# Mutating a minibinder against a HicB-like antitoxin

The target is a HicB-like antitoxin domain-containing protein from Pseudohongiella nitratireducens, and the binder is a helical miniprotein of 82 residues.

Target sequence: MNMLFTVIVHHDADSDYGVTVPDLAGCFSAGSTVEEALQNTKEAIECHLEGLLLDGEELPKISRLPEALEQDDRSARLAVIDVDIDGLSNDKERVNISLPRIALRAIDRAAGRAGKTRSAYIVDASLSASRTQ

Starting binder sequence: MSKKEKYRELKIFRRALRDWLEPPERDPEGLIAEYEDVPEILKGRKRLLKVAVNMARYLDIELGGEDPELKALIERFKALAQ

The predicted pose of the binder on its target:
């Protein structure tokens, strides 16, 4: 699934390129060239969307262009960035948790029967349970 | 910008700093499968740090390039993201 983000590229003659993402408040990036700035913005958008999903929030609806460029005359230009939602980074994170011993043994036995690690089983079972809600 | 949106931005920066300060190889009691994930975890942490650096570069542009402490922080974090 792909989402299209209209972004605003700002460039004054002696500065780096700055990029803002109107549909994602607080999402912005920069680069030394327009190509670098757009690639960096794509990565910033991906991290912003990952953060929304990690916080359990819905992704924004991207259905229209920004109403207008801001009237500041930083030579602003529009660009479009395509983000594959299914390709968002699934980086692993190490966490410490405390579980009741009996429950943990039951989890480990279930993981063994499924041919999964403890952590893979916990993820799969938890996500399956959230989908039945 | 809402309070929730400000917290998200703070979370991204705080998470990048935490992940950099607590590398996974310092936890020897992880699961065997989680040890196999350490290279991927480190790659993900550097990616997040790179995103934070480029956000700071945007802020430097907005400040007109007049904040030497921000410039020094950007250069320091760029080196760490390599």
């Amino acid at each position: 699934m792909n989402m299209l983000f209209t972004v605003i590229v700002h460039h004054d003659a002696d500065s780096d390129y700055g990029v803002t993402v109107p549909d994602l408040a607080g999402c912005f990036s920069a680069g030394s060239t327009v190509e670098e700035a757009l690639q960096n913005t794509k990565e910033a958008i991906e991290c912003h969307l990952e953060g929304l999903l990690l916080d359990g929030e819905e992704l924004p609806k991207i259905s229209r262009l920004p109403e207008a460029l801001e009237q500041d005359d930083r030579s602003a230009r529009l660009a479009v960035i395509d983000v594959d939602i299914d390709g968002l980074s699934n980086d692993k994170e190490r966490v410490n948790i405390s579980l009741p011993r009996i429950a943990l043994r039951a989890i480990d036995r279930a993981a063994g029967r499924a041919g999964k690690t403890r952590s893979a089983y916990i993820v799969d079972a938890s996500l399956s349970a959230s989908r039945t809600q | 910008m809402s309070k929730k949106e400000k917290y998200r931005e703070l979370k991204i920066f705080r998470r990048a700093l935490r992940d950099w300060l607590e590398p996974p190889e310092r936890d020897p009691e992880g699961l065997i499968a989680e040890y196999e994930d350490v290279p991927e975890i480190l790659k993900g942490r550097k990616r997040l740090l790179k995103v934070a650096v480029n956000m700071a570069r945007y802020l430097d542009i907005e400040l007109g390039g007049e904040d030497p402490e921000l410039k020094a922080l950007i250069e320091r974090f760029k080196a760490l993201a390599q």

The site combines a patch of β-sheet, including target residues G18, T20 and F28, with a helix running through target E36, N40, E43, C47 and D55. It offers exposed nonpolar surface bordered by acidic side chains. The starting binder meets it mainly with helices 1 and 3, while helix 2 reaches target K92 and S119.

Every structure and outcome here comes from prediction, and none from a lab measurement. Each mutant is built on the best design so far and compared with it. Mutations are always in the binder, and target residues are labelled as such.

## E34S

If we introduce E34S, the prediction is for steady binding. E34, on helix 2, rests against target S119, while the shorter serine finds no lasting partner. Elsewhere, R57 picks up contact with target A30. The glutamate's contact is probably too peripheral to matter much, and the starting design stays in place.

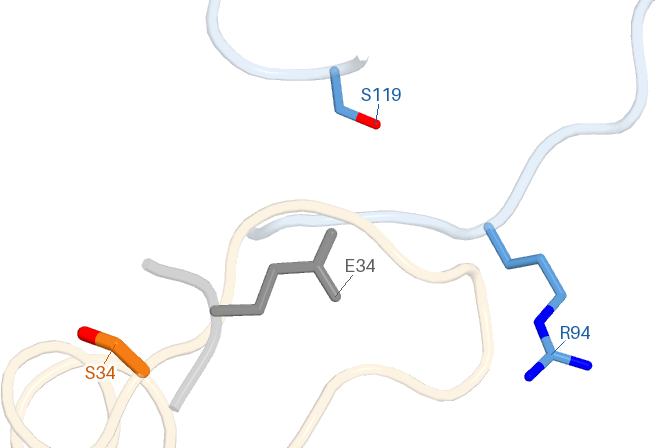
E34S near target R94 and S119, with the old side chain in gray, the new one in orange and target residues in blue. Dashes in these pictures mark polar contacts in a single prediction; the text counts only contacts that most of the models share.

## D37K

If D37K is made, predicted binding to the target is better. D37, also on helix 2, has a salt bridge with target K92, but the lysine makes no consistent contact. The binder shifts and N54 gains target S29, while R47 loses its salt bridge to target D91, M55 loosens from target F28, and R57 loses a hydrogen bond to target S32.

Those contacts do not explain the gain. Extra positive charge may suit the acidic site, or releasing helix 2 may let the other helices settle. D37K is carried forward.

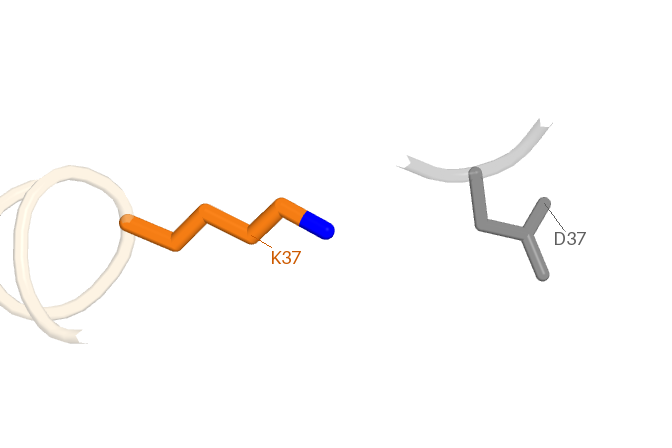
D37K, with the old binder laid onto the new pose and no target residue close enough to draw.

## R18A, K50R and M55T

Together, R18A, K50R and M55T greatly improve predicted affinity. On helix 1, R18 lies across target A25, G26 and F28, and alanine keeps only the F28 contact. On helix 3, K50 has no stable partner in the shifted pose, whereas arginine forms a salt bridge with target E43. M55 only grazes target G26 and F28, but threonine sits against F28 and hydrogen-bonds to its backbone. R47 also gains target E43, and L48 loses target C47.

Taking a charge away from an aromatic patch, pairing with an acid and satisfying a backbone group are all plausible benefits, though we cannot separate them. All three mutations are kept.

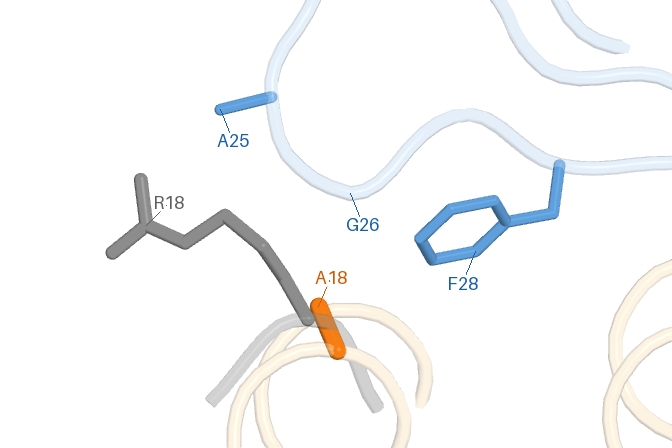
R18A beside target A25, G26 and F28.

## K11R

With K11R, we can expect binding to hold steady. This helix 1 position trades a salt bridge with target E57 for one with target D55. R14 gains target G26 and L17 gains target F28, while T55 loses its hold on F28. Either basic side chain seems able to find an acid here, and K11 stays.

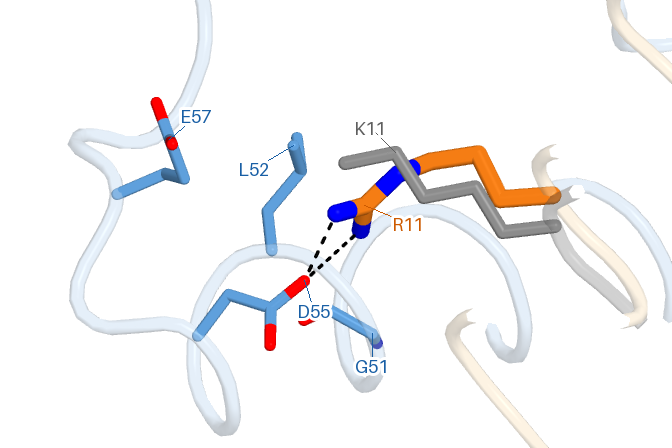
K11R near target G51, L52, D55 and E57.

## A18V, R50V and N54H

If A18V, R50V and N54H are made, predicted binding is far poorer. Valine at 18 still touches target F28, and histidine at 54 still meets target S29 and N40. Valine at 50, however, gives up the salt bridge and only brushes target E43. R47 gains target C47, while L21 slips off target F28.

The lost charge pair is the most visible cost, but a bulky ring at 54 or a branched side chain at 18 could also disturb the fit. None is kept.

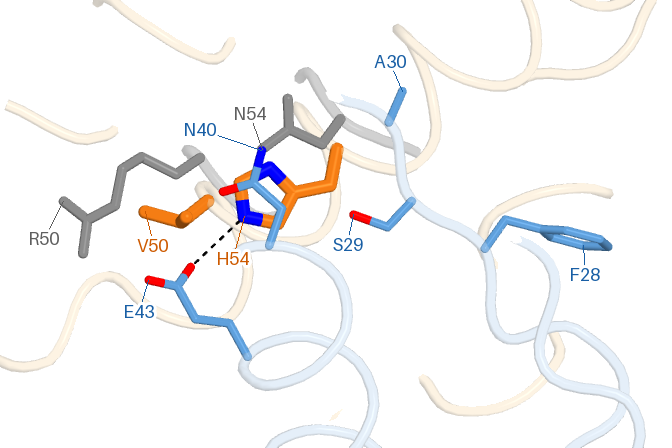
N54H and R50V with target F28, S29, A30, N40 and E43.

## V51S

As for V51S, it weakens predicted affinity. V51, on helix 3, nestles against target E43, A44 and C47, whereas serine makes only glancing contact with the last two. R14 gains hydrogen bonds to target G26 and H48, and L17 reaches target F28, but T55 loses its backbone hydrogen bond.

Valine probably fills a small nonpolar space on the target helix that serine is too small and polar to cover. V51 remains.

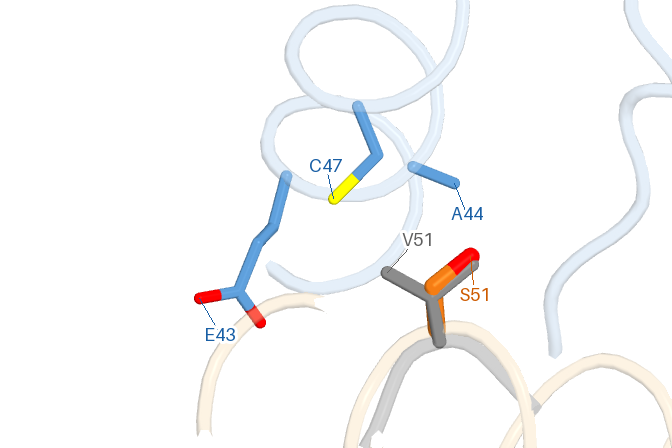
V51S facing target E43, A44 and C47.

## R15L, V38L and Y58F

If we introduce R15L, V38L and Y58F, the predicted result is tighter binding. R15 has no regular partner, while leucine reaches target A25. Position 38, on helix 2, stays out of the interface either way. Phenylalanine at 58 covers the same sheet residues as tyrosine: target G18, V19, T20 and F28.

R14 now lies against target G26 and hydrogen-bonds to its backbone, L17 gains target F28, and T55 lets go of it. Better nonpolar coverage by helix 1 is a reasonable reading, although this mutant cannot assign credit. All three mutations go forward.

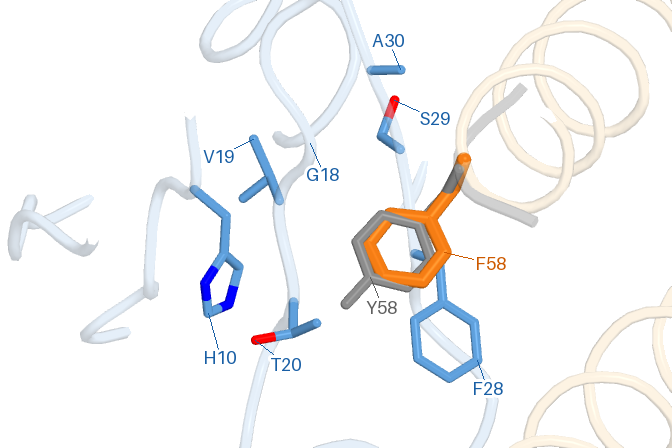
Y58F over target G18, V19, T20, F28 and their neighbors.

## Y7V, L17F and N54S

When Y7V, L17F and N54S are combined, binding is expected to be much poorer. Y7, on helix 1, lies along target C47, E50, G51 and L54 and hydrogen-bonds to E50. Valine keeps none of this, and phenylalanine at 17 loses the leucine's contact with target F28. Nearby, K4 leaves target L54 and D55, and R8 loses its salt bridge to D55.

Helix 3 actually gains contacts, including hydrogen bonds from S54 to target S29 and, backbone to backbone, A30. These apparently cannot make up for the loosening of helix 1, and the mutant is dropped.

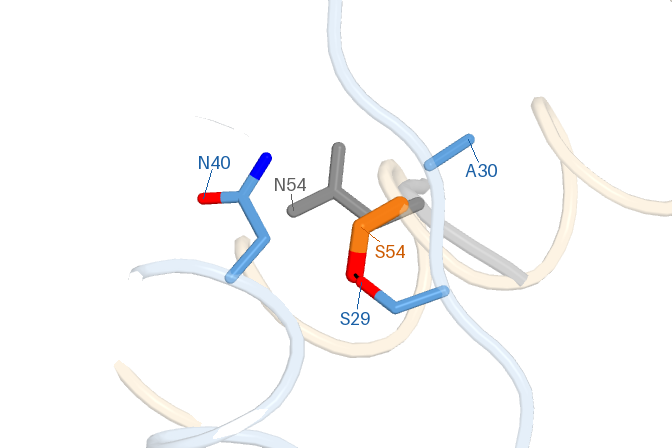
N54S beside target S29, A30 and N40.

## L10R, R14K and N54D

The combination of L10R, R14K and N54D sharply weakens predicted affinity. Beforehand, L10 grazes target C47, R14 hydrogen-bonds to the backbone of target G26 and A44, and N54 sits against target S29 and N40. The mutant cannot be placed reliably, so there are no new contacts to read.

Lysine may fail to bridge backbone groups as arginine does, and the new charges at 10 and 54 may be poorly accommodated. These are guesses, and none of the mutations is retained.

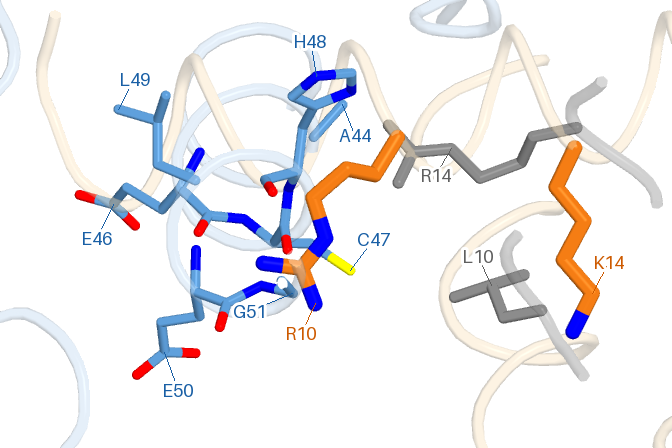
R14K and L10R laid onto the earlier design's pose, near target A44, C47, H48, E50 and G51.

## Y7N

With Y7N, the prediction is much looser binding. Asparagine retains neither the tyrosine's packing along target C47, E50, G51 and L54 nor its hydrogen bond to E50.

This mutation isolates position 7. A glycine such as target G51 leaves an open patch on a helix, which a flat ring can cover while its hydroxyl reaches a neighboring acid. Asparagine, like valine earlier, is presumably too short. Y7 stays.

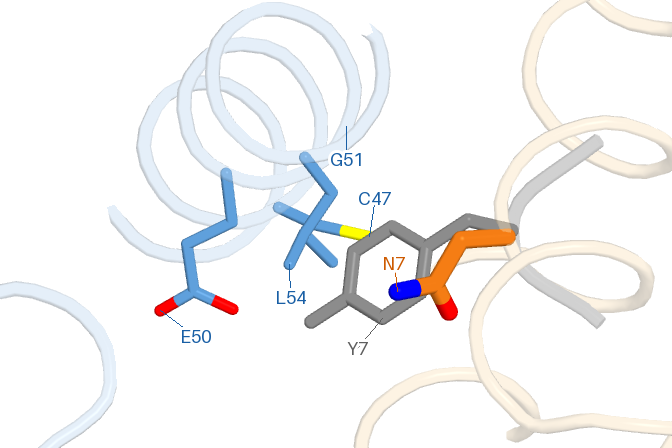
Y7N beside target C47, E50, G51 and L54.

## K4E

If K4E is made, computed binding is far poorer. K4, near the start of helix 1, rests against target L54 and D55 and hydrogen-bonds to the L54 backbone. Glutamate holds no contact there.

Lysine can donate a hydrogen bond to a carbonyl, which a carboxylate cannot. The negative charge is also likely to be repelled by target D55 and E57. K4 is retained.

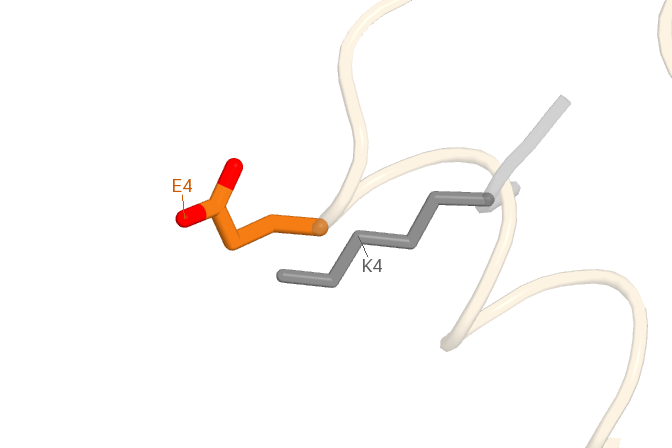
K4E, with the old binder laid onto the new pose and no target residue near enough to draw.

## A18L

Turning to A18L, it leaves predicted affinity about as it is. Leucine keeps the alanine's contact with target F28 and extends to target A25 and G26. Meanwhile, L15 loses target A25 and N54 loses target S29.

There seems to be room for a larger side chain, but it may simply take over surface that a neighbor already covers. A18 stays.

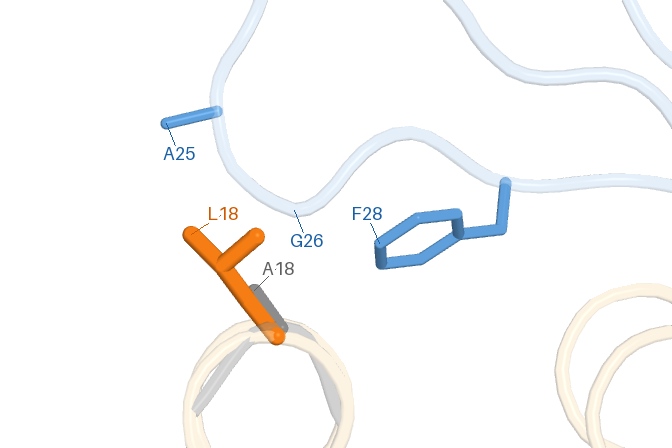
A18L against target A25, G26 and F28.

## L10M, K11E and V51K

If we introduce L10M, K11E and V51K, we should expect much looser binding. Methionine loses L10's light touch on target C47, and glutamate loses K11's slight contact with target D55 and E57. Lysine at 51 still meets target A44 and C47, but no longer E43. Although R47 gains target C47, K4 loses target L54, R8 its salt bridge to target D55, and R14 its hydrogen bond to target G26.

An acid facing acids and a charge in the valine's nonpolar space are both plausible causes. The mutant is discarded.

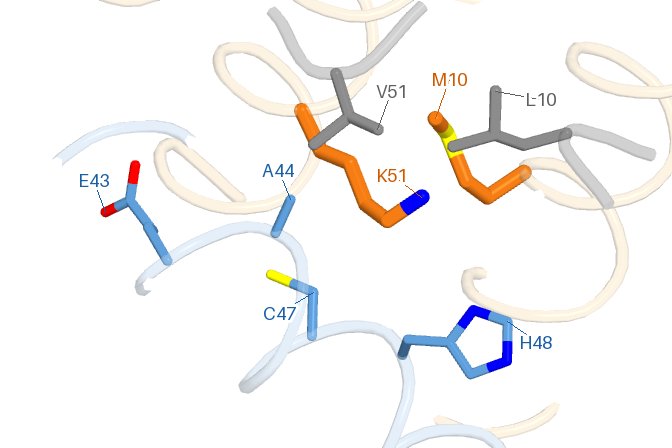
V51K and L10M near target E43, A44, C47 and H48.

## A18R, L21V and F58Y

If A18R, L21V and F58Y are made, binding is predicted to be far poorer. Arginine at 18 touches target G26 and F28, while valine at 21 hardly reaches the F28 ring that leucine contacts. Tyrosine keeps the sheet contacts at 58 and adds target S29, and T55 regains its backbone hydrogen bond.

The likeliest reading is that target F28 suffers from thinner nonpolar cover and a charged neighbor, though no single mutation can be blamed. The best design so far is unchanged.

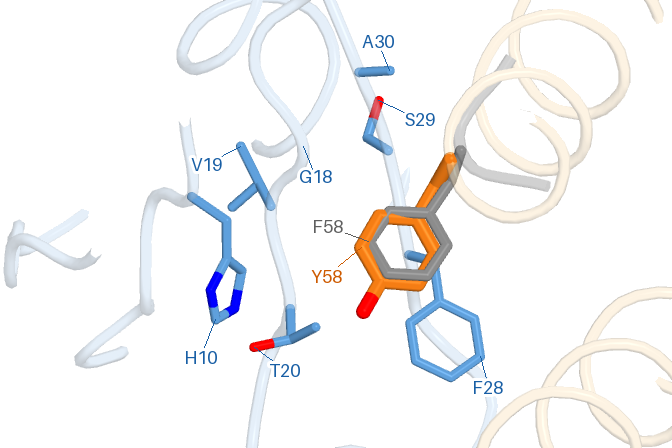
F58Y with target G18, V19, T20, F28 and surrounding residues.

## R47K

R47K leaves computed affinity essentially unchanged. On helix 3, both side chains lie against target E43 and form a salt bridge with target E50, and lysine adds one with target E46. Among these exposed acids, positive charge probably matters more than the group that carries it. R47 stays.

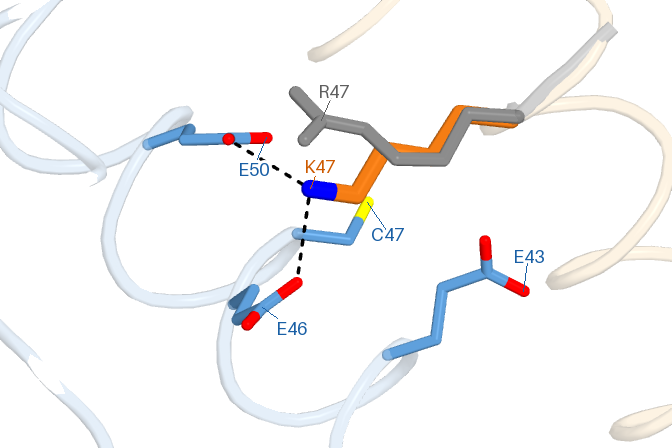
R47K among target E43, E46, C47 and E50.

## L10K

With L10K, the modelled binding is much looser. Leucine only skims target C47, whereas lysine forms a salt bridge with target D55. The binder shifts, and T55 gains its hydrogen bond to the target F28 backbone, but K3 and K4 come off target L54, and K4 also leaves D55.

The new salt bridge apparently belongs to a poorer overall fit. Leucine may help position helix 1 despite having little direct contact, so L10 is kept.

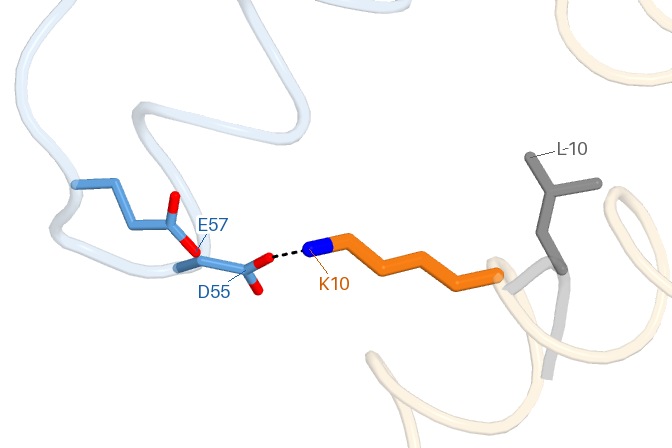
L10K near target D55 and E57, with the old binder laid onto the new pose.

## Y7K, L21F and I61L

If Y7K, L21F and I61L are made, expected binding is much poorer. Lysine loses all of Y7's contacts with the target helix. Phenylalanine at 21 still meets target F28, and leucine at 61 still meets target D16. The binder moves, T55 gains its backbone hydrogen bond and F58 gains target S29, but K4 and R8 lose their grip around target L54 and D55.

Given the Y7N result, losing the tyrosine could be enough to explain this, and a long side chain seems no substitute for the ring. Nothing is carried forward.

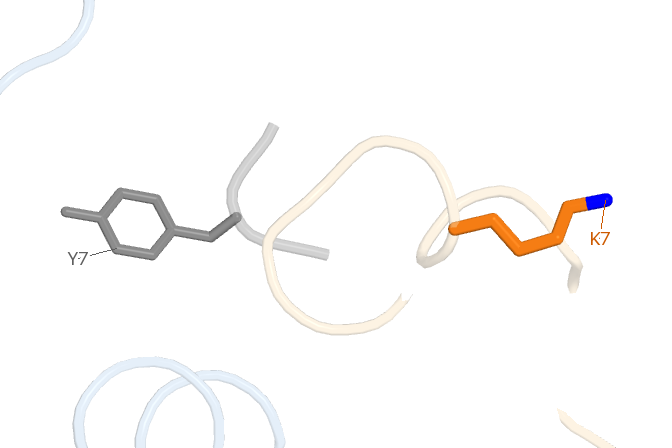
Y7K, with the old binder laid onto the new pose and no target residue within drawing range.

## F58Y

On its own, F58Y leaves predicted affinity about where it is. Both rings cover target G18, V19, T20 and F28, so the hydroxyl seems to make little difference.

This suggests that the earlier gain with Y58F came mainly from R15L, V38L or both, and the earlier loss with F58Y from A18R, L21V or both. F58 stays.

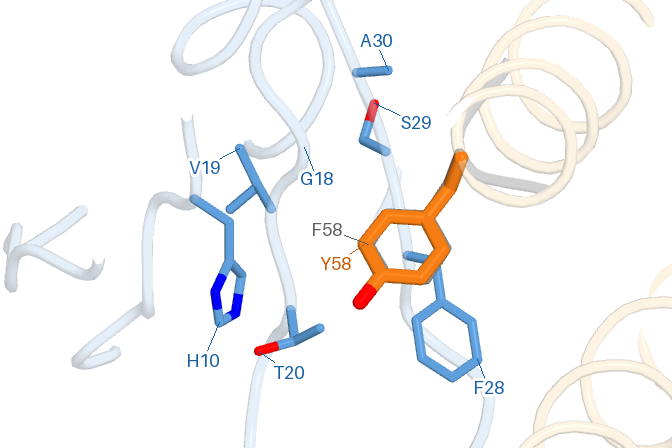
F58Y above target G18, V19, T20, F28 and nearby residues.

## R57S

If we introduce R57S, the prediction is for steady binding. R57, on helix 3, forms salt bridges with target D16 and E36, lies against target A30 and G31, and hydrogen-bonds to target S32. Serine only brushes A30.

The contacts do not explain why so large a change costs so little. Exposed salt bridges may barely repay the cost of shedding water and fixing a flexible side chain. R57 is retained.

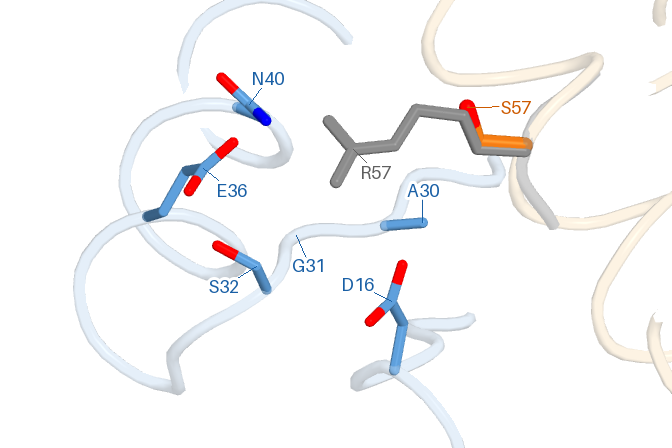
R57S near target D16, A30, G31, S32, E36 and N40.

## The final design

The best design overall carries R15L, R18A, D37K, V38L, K50R, M55T and Y58F. Its interface is confidently modelled, and its predicted binding is far better than that of the starting design.

Final binder sequence: MSKKEKYRELKIFRLALADWLEPPERDPEGLIAEYEKLPEILKGRKRLLRVAVNTARFLDIELGGEDPELKALIERFKALAQ

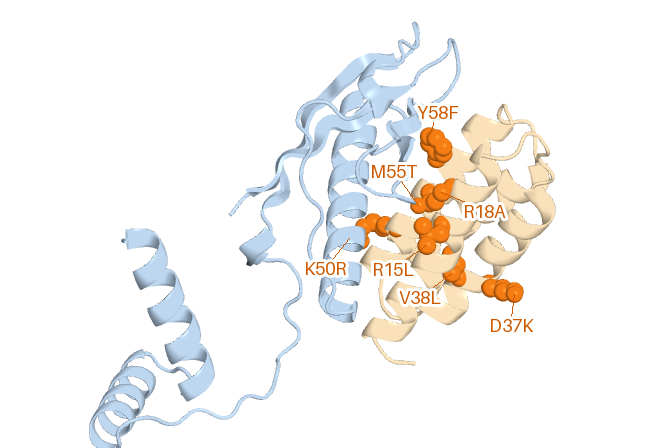
The final complex, with the target in pale blue, the binder in pale orange and side chains that differ from the start as orange spheres.

## What this target wants from a binder

The predictions favor a firm hold by helix 1 on the target helix around G51, L54 and D55. Keep tyrosine at binder position 7, lysine at 4 and leucine at 10, since the single substitution tried at each is very costly. On helix 3, they favor a compact nonpolar residue such as V51 against target A44 and C47.

Around target F28, the best model uses nonpolar L17, A18 and L21, with L15 on target A25 and a ring at 58 over the sheet. Leucine serves equally at 18, as does tyrosine at 58. R14, R50 and N54 are sensible to keep, although they are only ever replaced alongside other mutations.

Basic residues suit the acidic rim, with lysine and arginine interchangeable at 11 and 47. Lysine also beats aspartate at 37, away from the interface, while the contacts of E34 and R57 appear dispensable.

The predictions argue against acids facing target D55 and E57, losing the ring at 7, a small polar residue at 51, and any new salt bridge that comes at the expense of helix 1's fit.